# Replacements in a minibinder against a Clostridium GNAT-family acetyltransferase

Target sequence, possibly one domain of the acetyltransferase: MRNIEITNGCSEDAPSIAALIYETEEYPEHEWGPYPKEKIIKKLEQLVQVKGNRYSYDRTKVIKIDNKVVGVLLTLRGNEIRKLTYNTYFKFIDFDRSFKNVICNVRNILSYIFFKECNINEYYIANLAVDKEYREFGIGKTLLEEAEDLAKEKGYNKISLLAKDRGIVRYYKKFKYNLENMNHLKMVKFI

Starting binder sequence: MSLRDLFSGAPSEESREVLEKALEILEEEIRRRFGDSEEGDELIRAARRFFRVVERIVARARARR

This is the structural model for those sequences.
Amino acid sequence: MRNIEITNGCSEDAPSIAALIYETEEYPEHEWGPYPKEKIIKKLEQLVQVKGNRYSYDRTKVIKIDNKVVGVLLTLRGNEIRKLTYNTYFKFIDFDRSFKNVICNVRNILSYIFFKECNINEYYIANLAVDKEYREFGIGKTLLEEAEDLAKEKGYNKISLLAKDRGIVRYYKKFKYNLENMNHLKMVKFI
Amino acid sequence: MSLRDLFSGAPSEESREVLEKALEILEEEIRRRFGDSEEGDELIRAARRFFRVVERIVARARARR
């Protein structure tokens, strides 16, 4: 019988967390720079290892099966997400001063200034990822329930996310999330 | 959706500081890549014009709060 354990992410989980987060982005080269997958994952790993950015390990929960990280949940408070996101783009620049990386992140800063990812009163699911070989284990449901419990614990009555595609919209509808905005596939649930 | 709604998430003192820092970084990197060339000068002037417009948009949104 396998041992399923949900715990706080730690800095030594960073390689696994980064690899799982990579799979949640529809346009990784646009968001994280025009680099091969492996380089993007290493850049994300650098961010996960340090506090104070939107991918920081201390904002994650992980599920382990047989000591393998097979699921990650990354959540952010609505009133912190903008500052954390700007810090993230600046840290990408700090880690790589190449011209194309600077341009990518300056572009992302400019785009983010005009983008309302979530409301200040929402608890936000930034990333929820499950290893494809472990999807039959109910890991996604377990992580989603954890996100809702965290939101309640922190005093939120509304949780939100942006679905990657319409298949993900269908998945979250099973859990009583409602599509609020078609342009960005924003989904919300009152908890 | 109104223009007000489009910018409702941006207007803060943090946004202005973020824009200033981003522009400084961009100018530095243009200078590093292009030196004191005519192309570099033109790009810096264009960046400054663009960021000034963005700053005015952000400032206008803040004033409405």

The target site is largely helical and hydrophobic. It runs from Tyr86, Phe90 and Ile93 through Phe99 and Val102 to Ile109, Leu110, Ile113 and Phe114, bordered by the basic Arg82, Lys83 and Arg97. The 65-residue binder meets it with an N-terminal loop and two helices; every residue numbered above 65 belongs to the target. All structures and binding outcomes here are computed predictions, with no measurements behind them.

## G9L/L19E/E28R

Predicted binding is weaker for G9L/L19E/E28R than for the starting design, which remains the running best. Originally, loop residue Gly9 forms a backbone hydrogen bond to target Arg82, while on helix 1 Leu19 rests against Ile113 and Glu28 forms a salt bridge with Arg97. The candidate cannot be placed reliably, but a carboxylate beside Ile113 and a positive charge facing Arg97 are plausible liabilities.

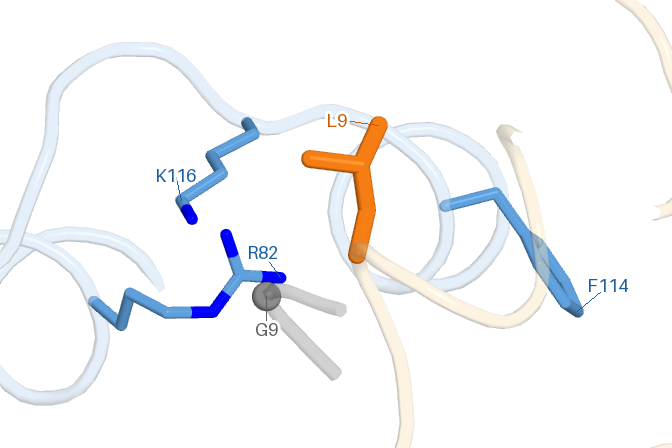
G9L with target Arg82, Phe114 and Lys116; close-ups show old side chains in gray, new ones in orange and target residues in blue. Only one of the repeated predictions is pictured each time, with dashes for its possible hydrogen bonds; the discussion ignores those that don't recur across predictions.

## L6F/F7E/K21R/E29A

L6F/F7E/K21R/E29A greatly improves predicted binding and becomes the running best. In the loop, Phe6 packs against target Phe114, which Leu6 only grazed, while Glu7 gives up the contact that Phe7 made there. On helix 1, Arg21 lies against Phe90 as lysine did. Ala29 retains Val102 but loses Phe99 and the glutamate's salt bridge to Arg97.

Binder Ile25 now reaches Val102, and Phe34 reaches Phe99. The small alanine may let the helix settle closer, although no replacement is tested alone.

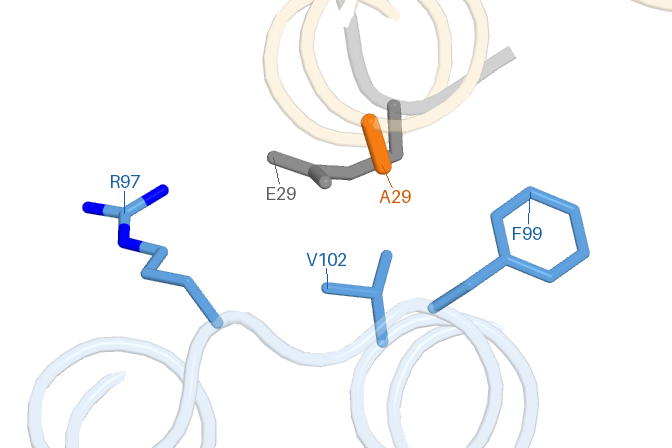
E29A with target Arg97, Phe99 and Val102.

## F6M/E7R/L19F/R21M

The calculation strongly disfavors F6M/E7R/L19F/R21M. Met6 loses target Phe114, position 7 stays unengaged, and Met21 keeps Phe90. Phe19 extends beyond the leucine's partner, Ile113, to Leu110. The binder shifts, separating its Val18 from Phe90 and Ile25 from Val102, perhaps because the larger ring displaces helix 1.

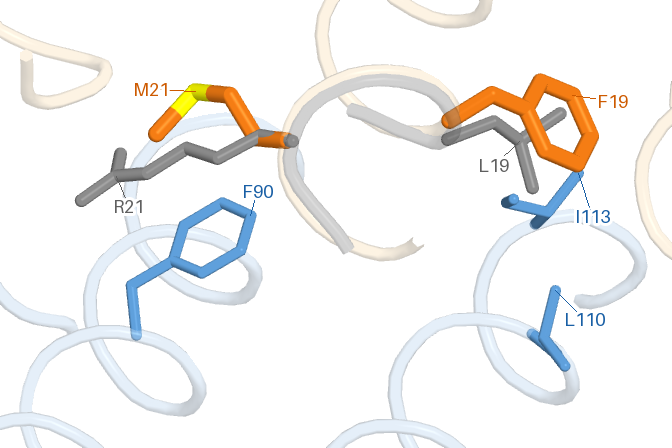
L19F and R21M with target Phe90, Leu110 and Ile113.

## E14K/R21Y/F34V/F50V

With E14K/R21Y/F34V/F50V, predicted binding is much weaker. In the running best, Glu14, Arg21 and Phe34 of helix 1 meet target Tyr86, Phe90 and Phe99, respectively, and Phe50 of helix 2 meets Leu110. No dependable complex emerges for the candidate. The valines may be too short to substitute for the rings, and Lys14 may suit the site's basic edge poorly.

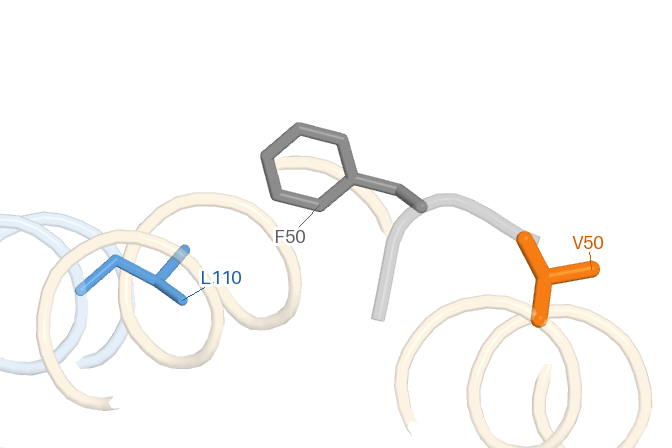
F50V, laid onto the earlier design's pose, with target Leu110.

## M1L/R33E/I57R

M1L/R33E/I57R leaves predicted binding essentially unchanged and is not carried forward. Neither residue at position 1 holds a steady contact. Position 33 on helix 1 still packs against target Phe99, and position 57 on helix 2 against Phe114. The methylene groups of glutamate and arginine probably supply enough nonpolar surface despite the altered charges.

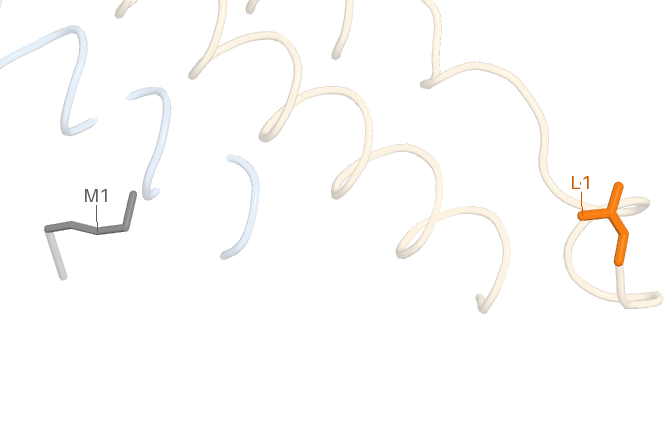
M1L, with the old binder laid onto the new pose and no target residue near enough to draw.

## E7Q/I25F/R33P/F51M

Predicted binding is sharply reduced by E7Q/I25F/R33P/F51M. Beforehand, Glu7 is unengaged, Ile25 nestles among target Phe90, Ile93 and Val102, Arg33 meets Phe99, and Phe51 of helix 2 meets Leu110. The new arrangement is too uncertain to assign contacts. Phenylalanine may overfill the space at 25, and proline, lacking an amide hydrogen, may disrupt helix 1.

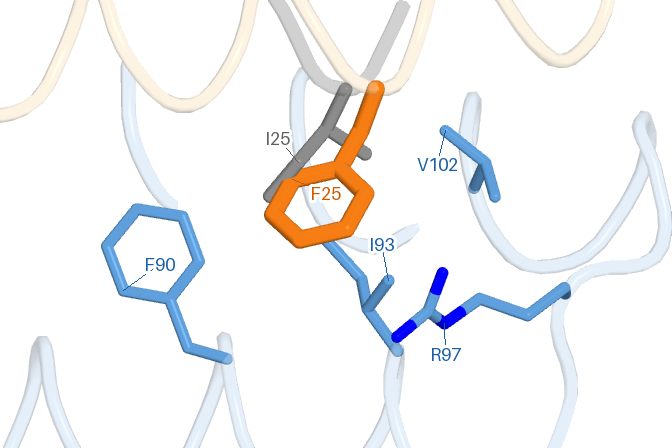
I25F with target Phe90, Ile93, Arg97 and Val102.

## R21L/R33Q/F51L

The candidate R21L/R33Q/F51L is strongly disfavored by the calculation. Leu21 and Gln33 preserve packing with target Phe90 and Phe99, but Leu51 loses Leu110. The binder moves, and its Glu28 salt bridge to Arg97 breaks. One reading is that the Phe51 ring helps hold the helices in position.

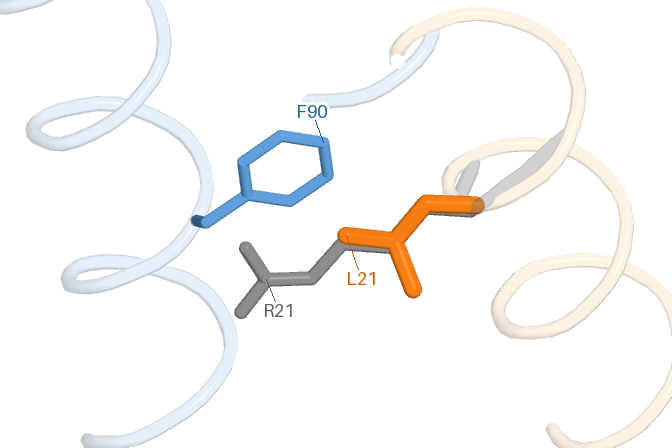
R21L with target Phe90.

## M1T/L26W/R32Q

For M1T/L26W/R32Q, predicted binding is far weaker. Thr1 gains a contact with target Phe115, and Gln32 loses the arginine's marginal contact with Arg97. On helix 1, Leu26 only brushed Val102 and Ile103, whereas Trp26 presses against both and Phe99. However, binder Ala22 loses Ile109 and Ile25 loses Val102, suggesting that the indole props the helix away from the surface.

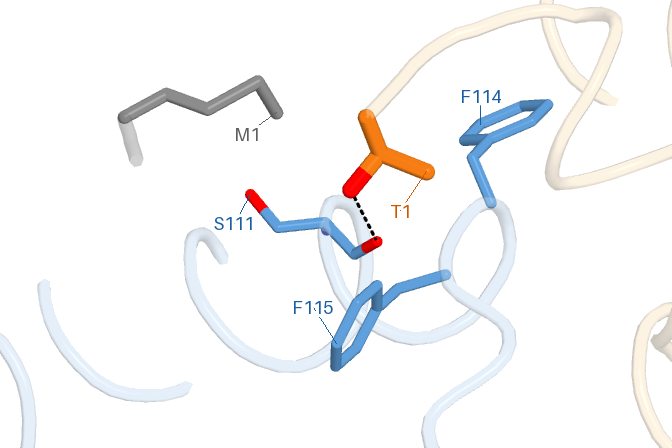
M1T, with the old binder laid onto the new pose, beside target Ser111, Phe114 and Phe115.

## S2L/R4N/L19R/I57Y

A large reduction in predicted binding follows S2L/R4N/L19R/I57Y. Loop residues Ser2 and Arg4 have no stable contacts to lose, whereas Leu19 covers target Ile113 and Ile57 meets Phe114. The candidate has no trustworthy placement. As with glutamate earlier, burying a charge at 19 may be costly.

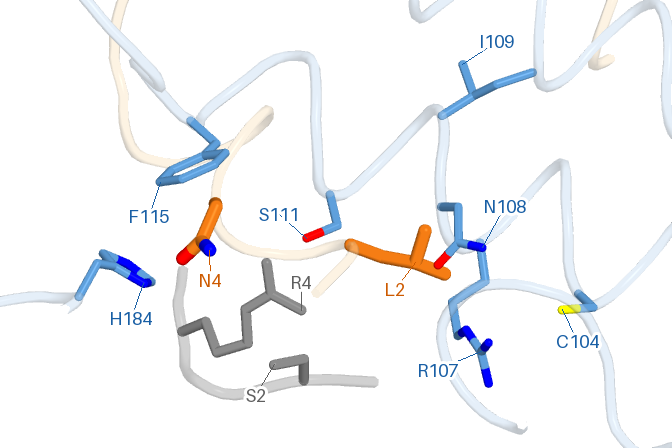
S2L and R4N, laid onto the earlier design's pose, with target residues including Arg107, Asn108, Ser111 and Phe115.

## S8Q/R21I/A22F

S8Q/R21I/A22F makes predicted binding much weaker. In the running best, loop residue Ser8 skims target Lys116, Arg21 lies against Phe90, and Ala22 of helix 1 faces Ile109. The new contacts cannot be established, but a space that suits a methyl group at 22 may not admit a phenyl ring.

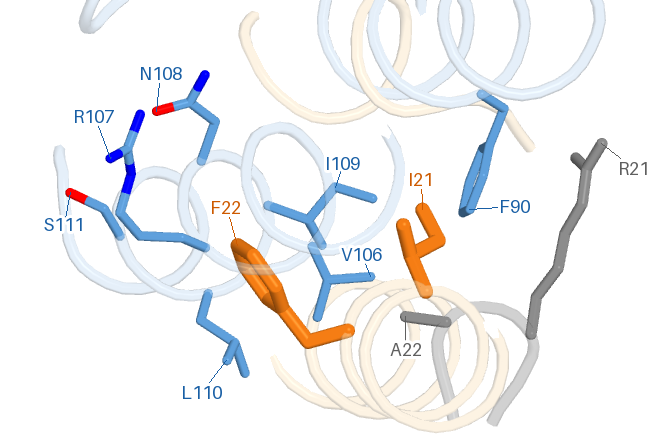
A22F and R21I, laid onto the earlier design's pose, with target residues including Phe90, Val106 and Ile109.

## F6L/R33E/F50E/R56E

Predicted binding is about the same with F6L/R33E/F50E/R56E, so the running best stands. Leu6 keeps target Phe114, Glu33 keeps Phe99, and position 56 on helix 2 stays out of contact. Glu50 loses Leu110, while binder Leu26 and Phe51 both gain Val106, which may compensate.

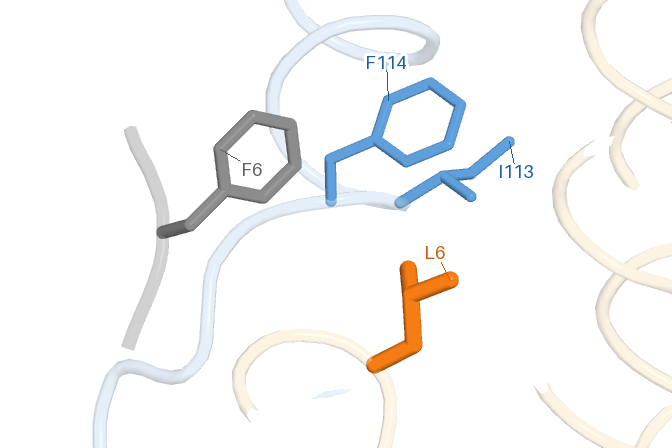
F6L, with the old binder laid onto the new pose, beside target Ile113 and Phe114.

## S2L/S15A/R33E

Predicted binding is stronger with S2L/S15A/R33E, which becomes the running best. Ser15 on helix 1 only grazed target Tyr86 and Ile113; Ala15 packs against Ile113. Leu2, like serine, has no steady partner, and Glu33 retains Phe99. Alanine favors a helix and spares a hydroxyl from a nonpolar surface, making it a plausible but unisolated source of the gain.

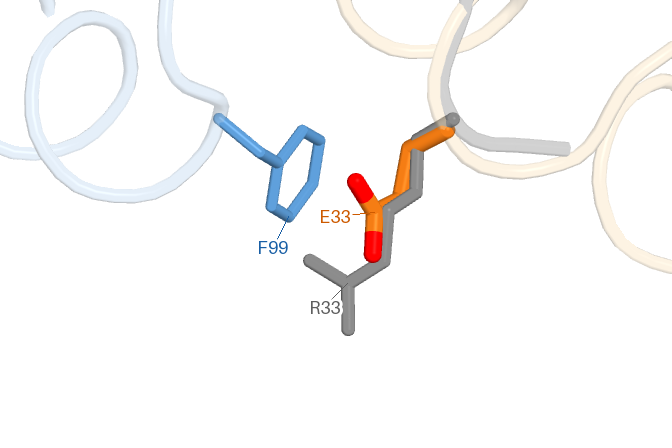
R33E with target Phe99.

## M1L/I44V/I57R

The calculation shows no clear preference for M1L/I44V/I57R, and it is not retained. Position 1 trades a glancing contact with target Asn183 for one with Leu110. On helix 2, position 44 remains outside the interface and Arg57 again maintains the isoleucine's packing with Phe114. Binder Ala29 gains Phe99 without evident benefit.

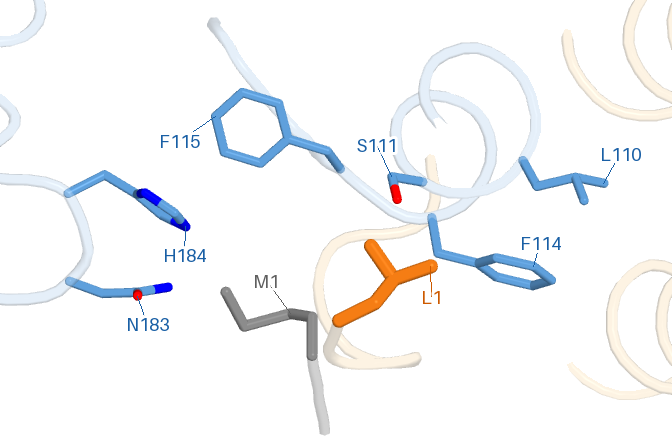
M1L with target residues including Leu110, Phe114 and Asn183.

## E17P/E28R/F50E/A59R

E17P/E28R/F50E/A59R greatly reduces predicted binding. Positions 17 and 59 lack steady target contacts before and after. Arg28 loses the glutamate's slight contact with target Arg97, and Glu50 loses Leu110. The binder repositions, parting Glu14 from Tyr86, Ile25 from Val102 and Arg32 from Arg97. Because F50E was tolerated earlier, a proline within helix 1 or repulsion between Arg28 and Arg97 seems the likelier cause.

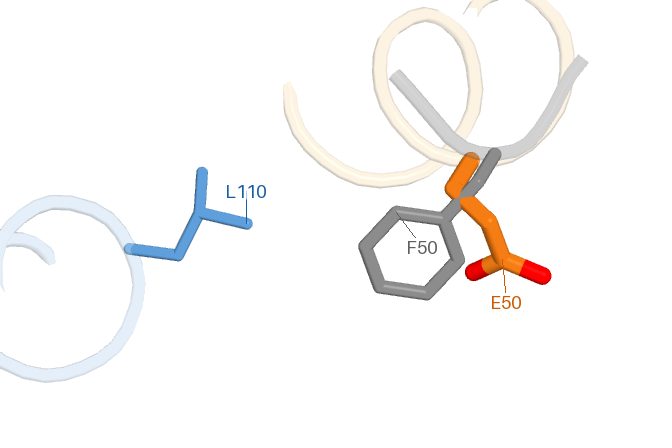
F50E with target Leu110.

## E7D/A29Y/R32K/V54F

The calculation heavily disfavors E7D/A29Y/R32K/V54F. In the running best, Glu7 is unengaged, Ala29 meets target Val102, and Val54 of helix 2 meets Leu110 and Phe114. Arg32 donates a hydrogen bond to the Arg97 backbone despite their like charges. The candidate's placement is unresolved, but rings at 29 and 54 could crowd positions suited to small side chains.

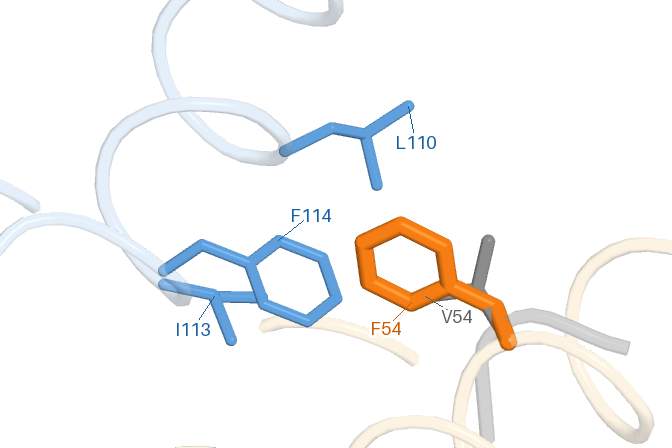
V54F with target Leu110, Ile113 and Phe114.

## F6L/R21K/I25V/R32E

With F6L/R21K/I25V/R32E, predicted binding is effectively unchanged, and the running best is kept. Leu6 and Lys21 preserve contact with target Phe114 and Phe90. The shorter Val25 keeps Ile93 but loses Phe90 and Val102. Glu32 gives up both the hydrogen bond and the like-charge approach to Arg97. Relief of that repulsion, with new packing of binder Ala22 against Phe90 and Leu26 against Val106, may offset the losses.

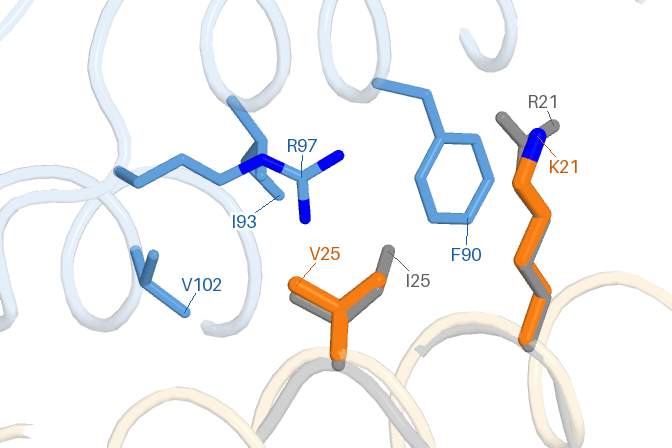
I25V and R21K with target Phe90, Ile93, Arg97 and Val102.

## The resulting design and the preferences of the site

The overall best design combines L6F/F7E/K21R/E29A with S2L/S15A/R33E. Its predicted binding is far stronger than that of the starting design, and its interface is modelled with confidence.

Final binder sequence: MLLRDFESGAPSEEAREVLERALEILEEAIRREFGDSEEGDELIRAARRFFRVVERIVARARARR

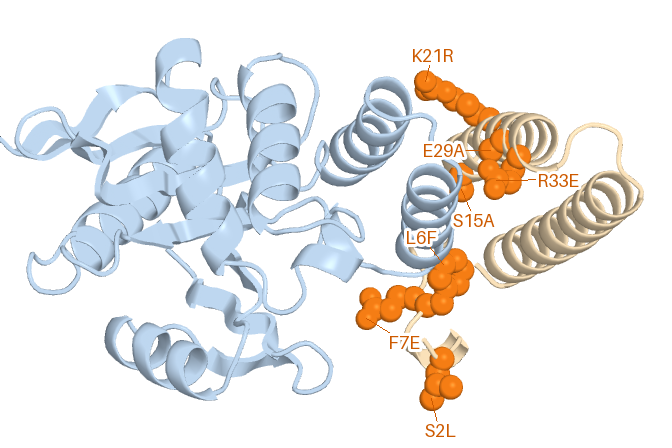
The whole final complex, with the target in pale blue, the binder in pale orange and side chains that differ from the start as orange spheres.

The predictions favor a closely fitted nonpolar face, although preferences at single positions are inferred from grouped replacements. Helix 1 carries much of the interface through small or medium aliphatic side chains: Ala15 and Leu19 on target Ile113, Val18 on Tyr86 and Phe90, Ala22 on Ile109, Ile25 among Phe90, Ile93 and Val102, and Ala29 on Val102. Binder Phe34 adds a ring against Phe99. On helix 2, Phe50, Phe51 and Val54 cover target Leu110, while Val54, Ile57 and Val58 join loop residues Leu3 and Phe6 around Phe114.

In the combinations tried, the calculation accepts phenylalanine or leucine at binder position 6, arginine or lysine at 21, isoleucine or valine at 25, either charge at 32 and 33, and arginine at 57. Phe50 appears more dispensable than Phe51. The predictions argue against charge at 19, arginine at 28 near target Arg97, proline in helix 1, and aromatic bulk at 19, 22, 25, 26, 29 or 54, even where the larger side chain makes new contacts of its own.